The starting design was a nanobody modelled against a bacterial HicA family toxin from a type II toxin-antitoxin system. It sat across the toxin's N-terminal loop and the helices beside it.

Target sequence: MRRNQLDWRLDDLKAIARALGIDWDQDGTSHCVFRQPGKNHVTVPGKRPIKPRYVRDFLALVDAVKGE

Starting nanobody: EVQLQASGGGFVQPGGSLRLSCAASGYTFLIFYVGWFRQAPGKEREFVSAISLLAEPRTYYADSVKGRFTISRDNSKNTVYLQMNSLRAEDTATYYCAPLDPTGYYTDPNNVKYWGQGTQVTVSS

Modelled complex:
């Protein structure tokens, strides 16, 4: 456990994606793929806690979508 | 540029209560966590409390304020509140709210990119 780290869950990412119209799918595997036409896909493993690099990758996609 | 403004400070007697507010001024998108920090004269800025703005809210408290302070949010007003009860002289400080780096440690003031103006809380007889 790394104390004082913000807790992100895959469901948090999915809720943000849904609100912004970002599609995602999960093949029943441990990974969820977030995608938007014209943007690079972001793949996030579902294992908790979600590592900061994946949160960062997801939020970069969010920034790109909102910047349209 | 996102700027959060803390307000609601004042003078209060020991054992009293205050409610601080934290509201955005300007562009507000992409804030997922809000933290409260405080700084007394001659001391370093220290973590007080944090709350997520995610669908399922999560709250965090410094040990020194657990059971006395309650953080909350009102999404309809885009505002975060800090209810401070059972105030003590050692709670006297300037209180700041700020967006947290979502990939950082919520207790580290160095992970805050921008500090707005704070609001003064003075607990004295």
């Amino acid at each position: 456990m790394r104390r004082n780290q913000l807790d992100w869950r895959l469901d948090d990412l999915k809720a943000i994606a849904r609100a912004l119209g970002i599609d995602w799918d999960q093949d029943g595997t441990s990974h969820c793929v977030f995608r938007q036409p014209g943007k690079n896909h972001v793949t996030v493993p579902g294992k908790r806690p979600i590592k900061p690099r994946y949160v960062r990758d997801f939020l970069a996609l969010v920034d790109a979508v909102k910047g349209e | 540029e996102v700027q959060l403004q803390a307000s609601g400070g004042g003078f209060v007697q020991p054992g009293g209560s205050l409610r601080l507010s934290c509201a955005a001024s300007g562009y507000t998108f992409l804030i997922f966590y809000v933290g409260w920090f405080r700084q007394a004269p001659g001391k370093e800025r220290e973590f007080v409390s944090a709350i997520s703005l995610l669908a399922e809210p999560r709250t965090y408290y410094a040990d020194s304020v657990k059971g006395r302070f309650t953080i909350s949010r009102d999404n309809s007003k885009n505002t975060v509140y800090l209810q401070m009860n059972s105030l003590r002289a050692e709670d006297t400080a300037t209180y700041y709210c700020a967006p947290l780096d979502p990939t950082g440690y919520y207790t580290d003031p160095n992970n805050v990119k921008y500090w707005g103006q704070g609001t003064q809380v003075t607990v004295s007889s």

Residues are numbered sequentially along each chain, without an antibody scheme. The nanobody's CDR3 ran along target residues Asn4 to Trp8 and reached the helix bearing Val55 and Leu59. CDR1 lay against the target's hydrophobic Leu6, Trp8, Ile16 and Leu59, while CDR2 met its Asp7, Trp8 and Asp12. All structures and binding effects described here were computed, and none was measured.

## Y106H

In CDR3, Tyr106 lay along the target's Asn4, Gln5 and Leu6, with a backbone-to-backbone hydrogen bond to Asn4. Histidine was expected to hurt binding. The mutant could not be placed reliably, perhaps because a smaller, more polar ring covered this loop less well.

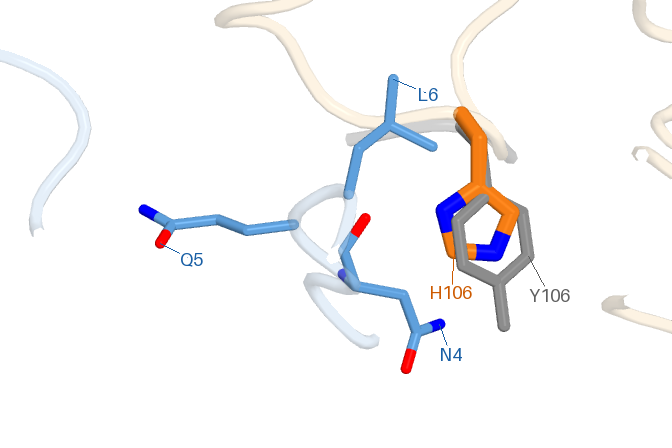
Y106H beside target Asn4, Gln5 and Leu6, with the old side chain gray, the new one orange and target residues blue. Here and below, any dashes link polar atoms that lie close in one sampled model; the description keeps to bonds found in a majority of the models.

## F29P

Phe29 in CDR1 had no consistent contact with the target. Proline was expected to make little difference. It found no partner either, and the starting sequence remained the working design.

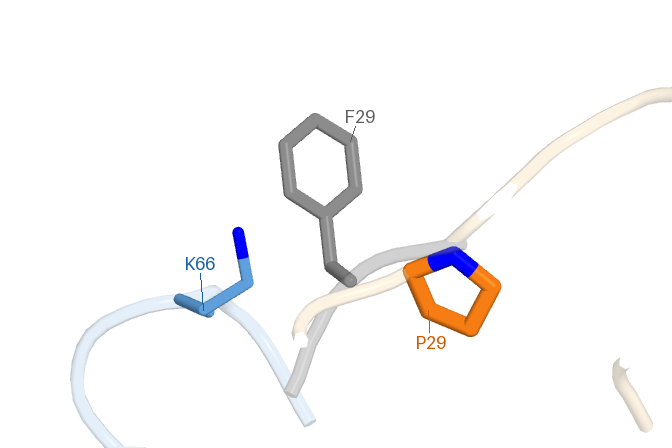
F29P, with target Lys66.

## P102L

Pro102 in CDR3 rested against target Trp8 and Leu59, and its backbone hydrogen-bonded to Trp8. The change to leucine was expected to hurt. No dependable pose emerged; proline's rigid ring may have held the backbone in position for that bond.

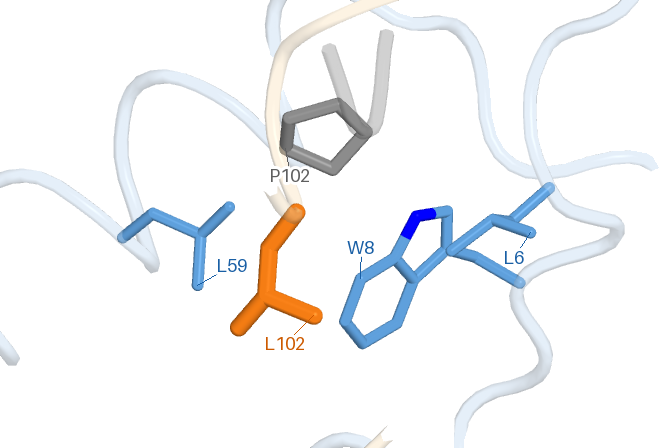
P102L beside target Leu6, Trp8 and Leu59.

## Y27F

This substitution removed the hydroxyl from CDR1's Tyr27, which had no regular partner on the target. Predicted binding hardly moved. Phenylalanine was equally unengaged and was not kept.

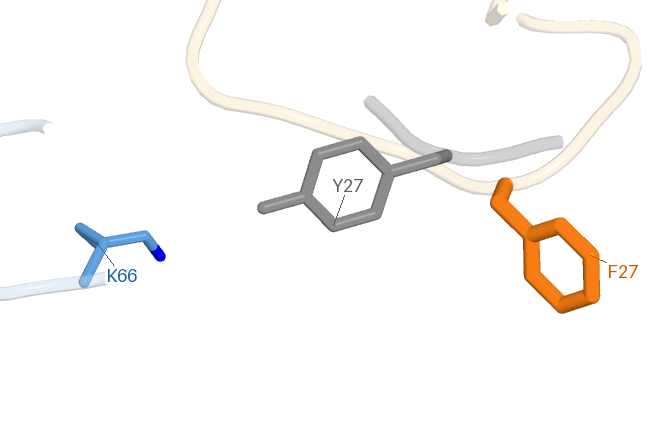
Y27F, with target Lys66.

## R58P

Arg58 in CDR2 formed a salt bridge with target Asp12 and lay against Asp7, hydrogen-bonding to its backbone, although the target's like-charged Arg9 was close. Proline was expected to hurt, and the mutant's placement was uncertain. It offered neither a charge nor a hydrogen-bond donor, which probably outweighed any relief from repulsion.

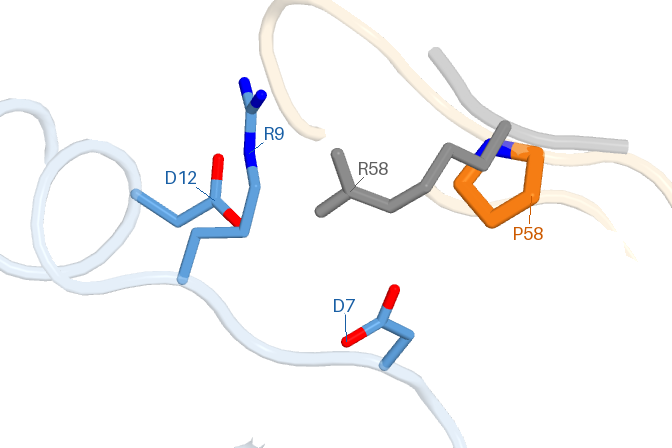
R58P beside target Asp7, Arg9 and Asp12.

## L54W

Leu54 in CDR2 touched the target's Trp8 and Asp12. Tryptophan was expected to help greatly, and this mutant became the working design. The indole gave up Trp8 and spread along the target helix over Asp12, Ala15, Ile16 and Ala19, while the neighbouring binder residue Ala55 gained contact with target Asp11 and Asp12. The small alanines likely left a shallow hydrophobic surface that a broad, flat ring could cover but leucine could not reach.

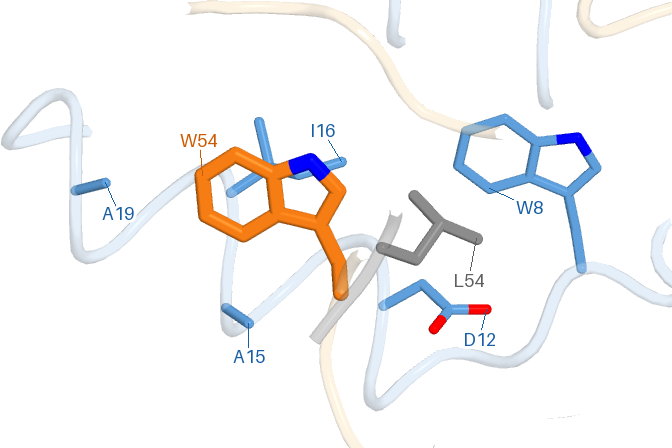
L54W with target Trp8, Asp12, Ala15, Ile16 and Ala19.

## Y105D

In the working design, CDR3's Tyr105 leaned on target Arg2, Asn4 and Gln5. Aspartate was expected to help, and it was carried forward alongside Trp54. Its contact narrowed to Asn4 but now included a hydrogen bond. A short acceptor plausibly suited this polar stretch better than a bulky ring. The target's Arg2 and Arg3 may also have favored a negative charge, though no salt bridge appeared.

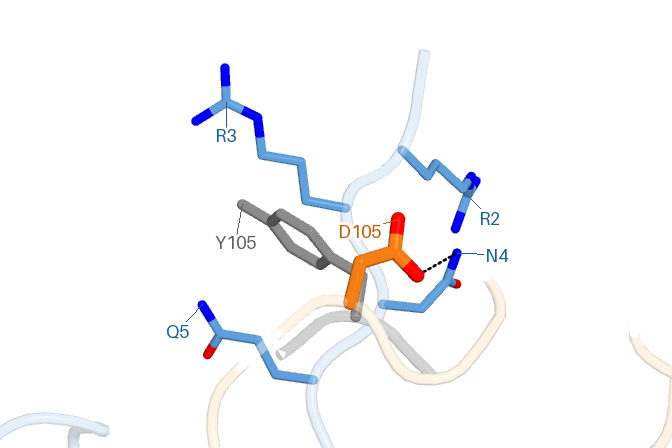
Y105D with target Arg2, Arg3, Asn4 and Gln5.

## Y106F

Here the binder's Tyr106, still lying along target Asn4, Gln5 and Leu6, lost only its hydroxyl. That was expected to hurt. Phenylalanine preserved those contacts and the backbone hydrogen bond, and binder Phe29 now reached target Leu20. The hydroxyl seemed to matter, but the contacts did not show why.

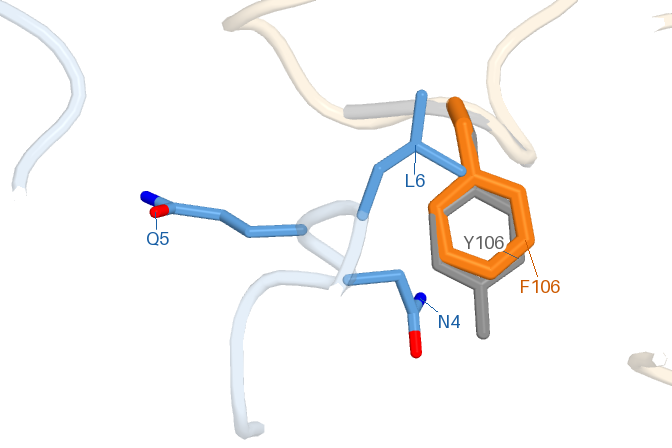
Y106F beside target Asn4, Gln5 and Leu6.

## T28Y

Thr28 in CDR1 made no lasting contact with the target. Tyrosine there was expected to hurt badly, and the complex had no well-defined pose. No direct contact accounted for this, although the larger residue might have disturbed the shape of CDR1.

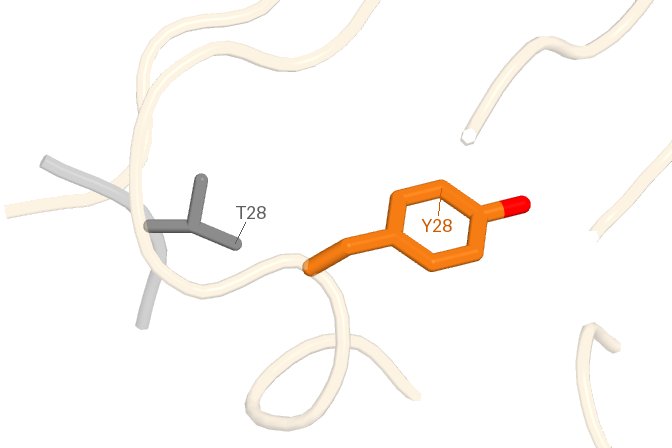
T28Y laid onto the earlier design's pose, with no target residue near enough to draw.

## D105T

The binder's Asp105, hydrogen-bonded to target Asn4, was changed to threonine. The substitution was expected to hurt. Threonine still touched Asn4 but lacked the bond and the charge, suggesting that aspartate's advantage over tyrosine involved more than being small.

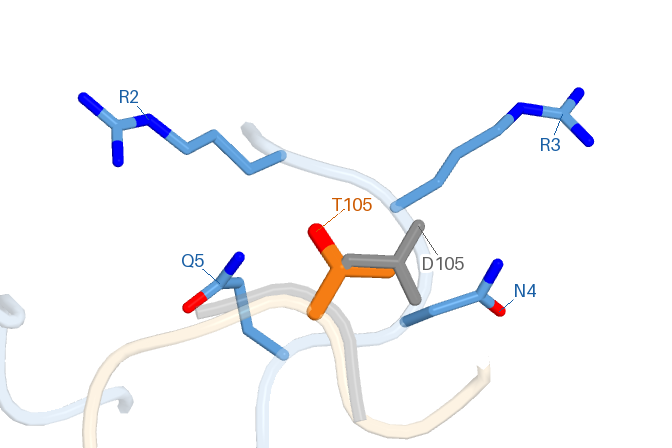
D105T with target Arg2, Arg3, Asn4 and Gln5.

## Y106N

Asparagine replaced the binder's Tyr106, which spanned target Asn4 to Leu6. It was expected to hurt severely. Asn106 held only Leu6, hydrogen-bonding to its backbone, and the nanobody shifted. Binder Phe29 picked up target Leu20, but Tyr60 and Pro102 lost their hydrogen bonds to target Asp7 and Trp8, and Thr103 left target Val55. The ring apparently helped seat the surrounding interface.

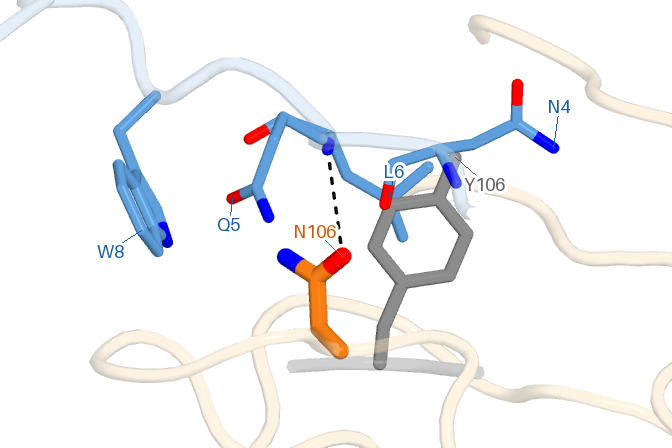
Y106N beside target Asn4, Gln5, Leu6 and Trp8.

## F29V

The binder's Phe29, still without a stable target contact in the working design, became valine. This was expected to hurt a great deal. Valine did touch target Leu20, which left the loss unexplained, particularly as proline had been tolerated in the starting design.

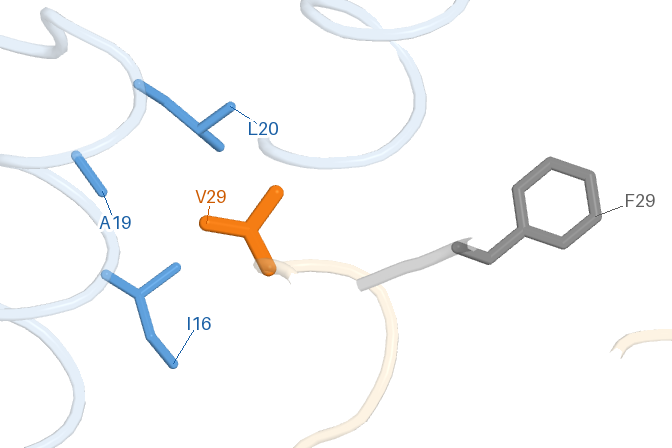
F29V with target Ile16, Ala19 and Leu20, the old binder laid onto the new pose.

## T103V

Thr103 in CDR3 sat against Pro52, Val55 and Arg56 on a target helix. Valine was expected neither to help nor to hurt appreciably, so threonine stayed. The same contacts persisted, and binder Asp105 additionally touched target Arg3. Since both side chains are beta-branched and similar in size, shape probably mattered more here than the hydroxyl.

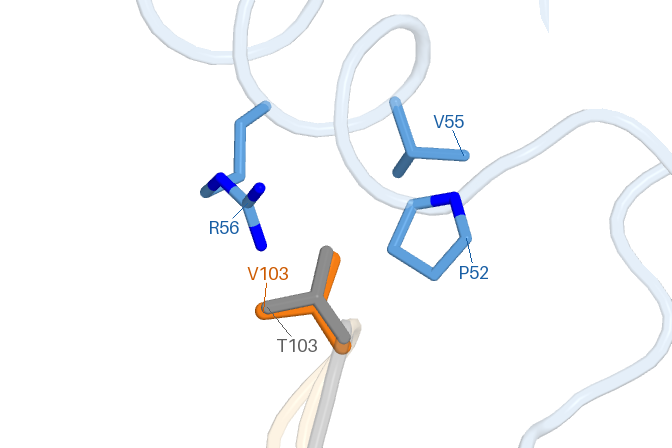
T103V beside target Pro52, Val55 and Arg56.

## Y106S

Serine took the place of the binder's Tyr106 along target Asn4, Gln5 and Leu6. The change was expected to hurt greatly. Only the Leu6 contact survived, and the nanobody moved: its Tyr27 met target Lys66, and its Phe29 met Ala19 and Leu20. Meanwhile binder Pro102 lost target Leu59 and the bond to Trp8, and Thr103 lost target Val55. The added CDR1 contacts evidently could not compensate for a loosened CDR3.

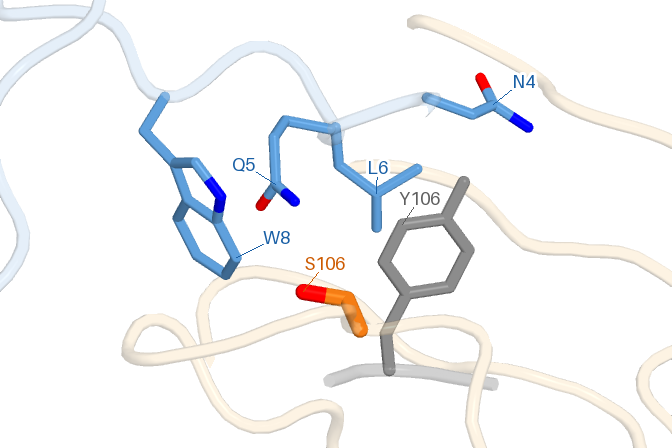
Y106S beside target Asn4, Gln5, Leu6 and Trp8.

## Y106L

This mutant put leucine where the binder's Tyr106 covered target Asn4 to Leu6. It was expected to hurt substantially, and no trustworthy placement was found. Hydrophobicity alone seemed insufficient, perhaps because a branched side chain could not lie along the loop as a flat ring did.

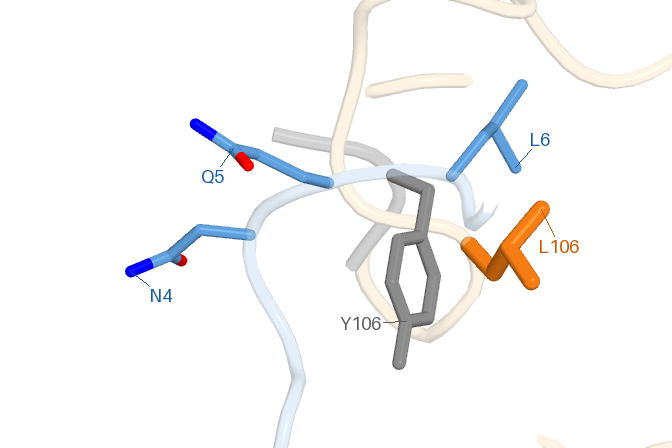
Y106L beside target Asn4, Gln5 and Leu6.

## Y106Q

The binder's Tyr106, with its hold on target Asn4, Gln5 and Leu6, was exchanged for glutamine. This was expected to hurt heavily. Like asparagine, glutamine kept only Leu6 and bonded to its backbone. Binder Tyr27, Phe29 and Phe32 gained target Lys66, Leu20 and Leu13, respectively, but Trp54 lost target Ala19, Pro102 its bond to Trp8, and Thr103 its contact with Val55. A longer amide appeared no better at standing in for the ring.

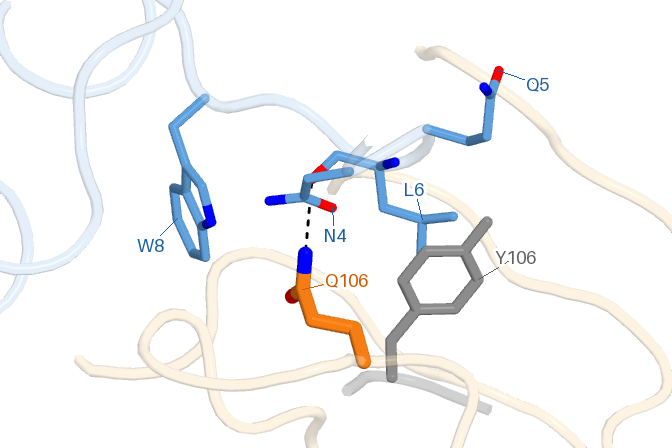
Y106Q beside target Asn4, Gln5, Leu6 and Trp8.

## F32I

Phe32 in CDR1 occupied the hydrophobic patch formed by target Trp8, Ile16 and Leu59. Isoleucine was expected to hurt sharply. It touched the same residues, and binder Leu30 gained target Ile16, but binder Pro102 came away from Leu59. The smaller, branched side chain probably filled the patch less snugly despite having the same neighbours.

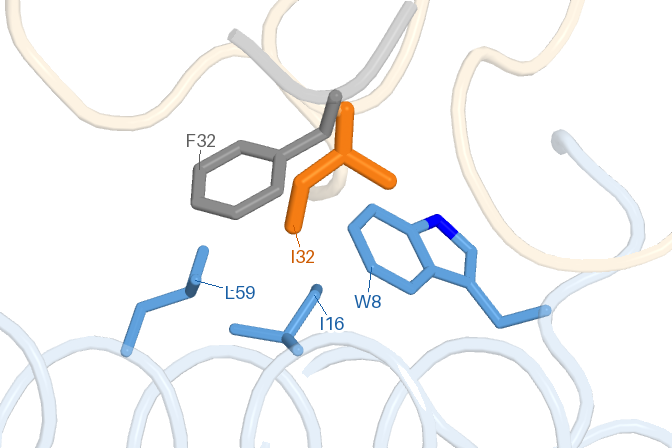
F32I among target Trp8, Ile16 and Leu59.

## Y33D

Tyr33 in CDR1 lay against target Leu6 and Trp8. Aspartate there was expected to hurt severely, and the mutant settled into no reliable pose. The likely cost was losing aromatic packing while placing a charge against nonpolar side chains.

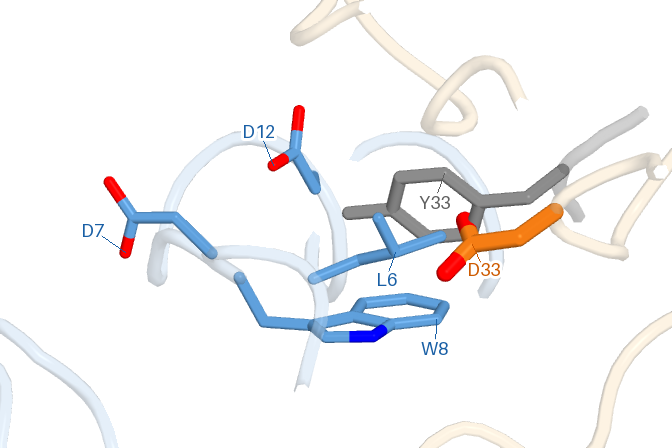
Y33D with target Leu6, Asp7, Trp8 and Asp12.

## F29Y

A hydroxyl was added to the binder's Phe29, which had no persistent target partner. The substitution was expected to hurt. Tyrosine reached target Leu20, as valine had, but the contacts offered no clear reason for the decline.

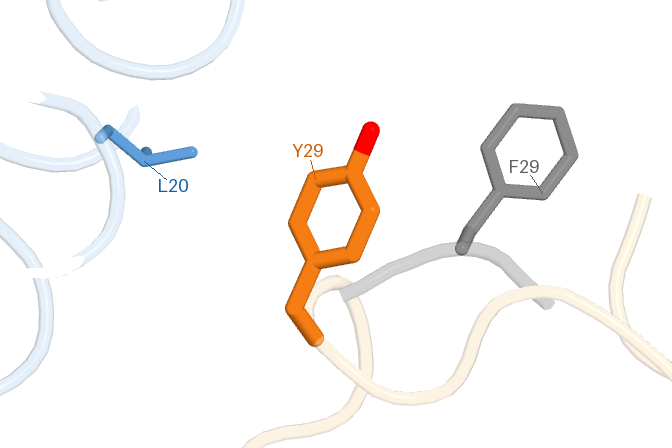
F29Y with target Leu20, the old binder laid onto the new pose.

## The resulting design

The best design was L54W+Y105D. It was predicted to bind far better than the starting nanobody, and its interface was modelled with confidence.

Final sequence: EVQLQASGGGFVQPGGSLRLSCAASGYTFLIFYVGWFRQAPGKEREFVSAISLWAEPRTYYADSVKGRFTISRDNSKNTVYLQMNSLRAEDTATYYCAPLDPTGDYTDPNNVKYWGQGTQVTVSS

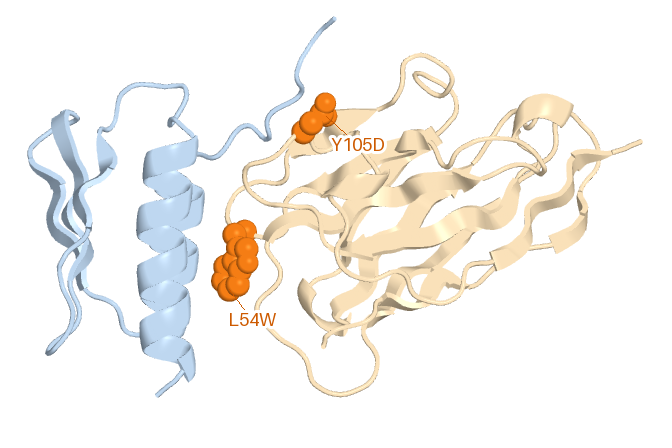
The final complex, with the target pale blue, the binder pale orange and the L54W+Y105D side chains as orange spheres.

## What this target wanted

The predictions favored aromatic side chains over the target's hydrophobic surface. On the binder, that meant tryptophan at 54 along the helix from target Asp12 to Ala19, with Phe32 and Tyr33 around target Trp8. At binder position 106, tyrosine outperformed every replacement tried. Other aromatic rings hurt, and nonaromatic side chains hurt greatly.

Along the target's N-terminal loop, the models favored well-placed hydrogen bonds: the binder's Asp105 to Asn4, its Pro102 backbone to Trp8, and its Arg58 to the Asp7 backbone, with a salt bridge to Asp12. Binder Tyr60 and Thr107 also bonded to this loop but were never varied. Position 103 accepted either threonine or valine.

The predictions argued against trading away the binder's rings at 32, 33 and 106, or replacing its Pro102 or Arg58. They also gave no reason to reach for target Leu20, a contact gained only in poorer mutants. Binder positions 28 and 29 called for care as well, since substitutions there could be very costly to predicted binding even though the original residues had no consistent contact with the target.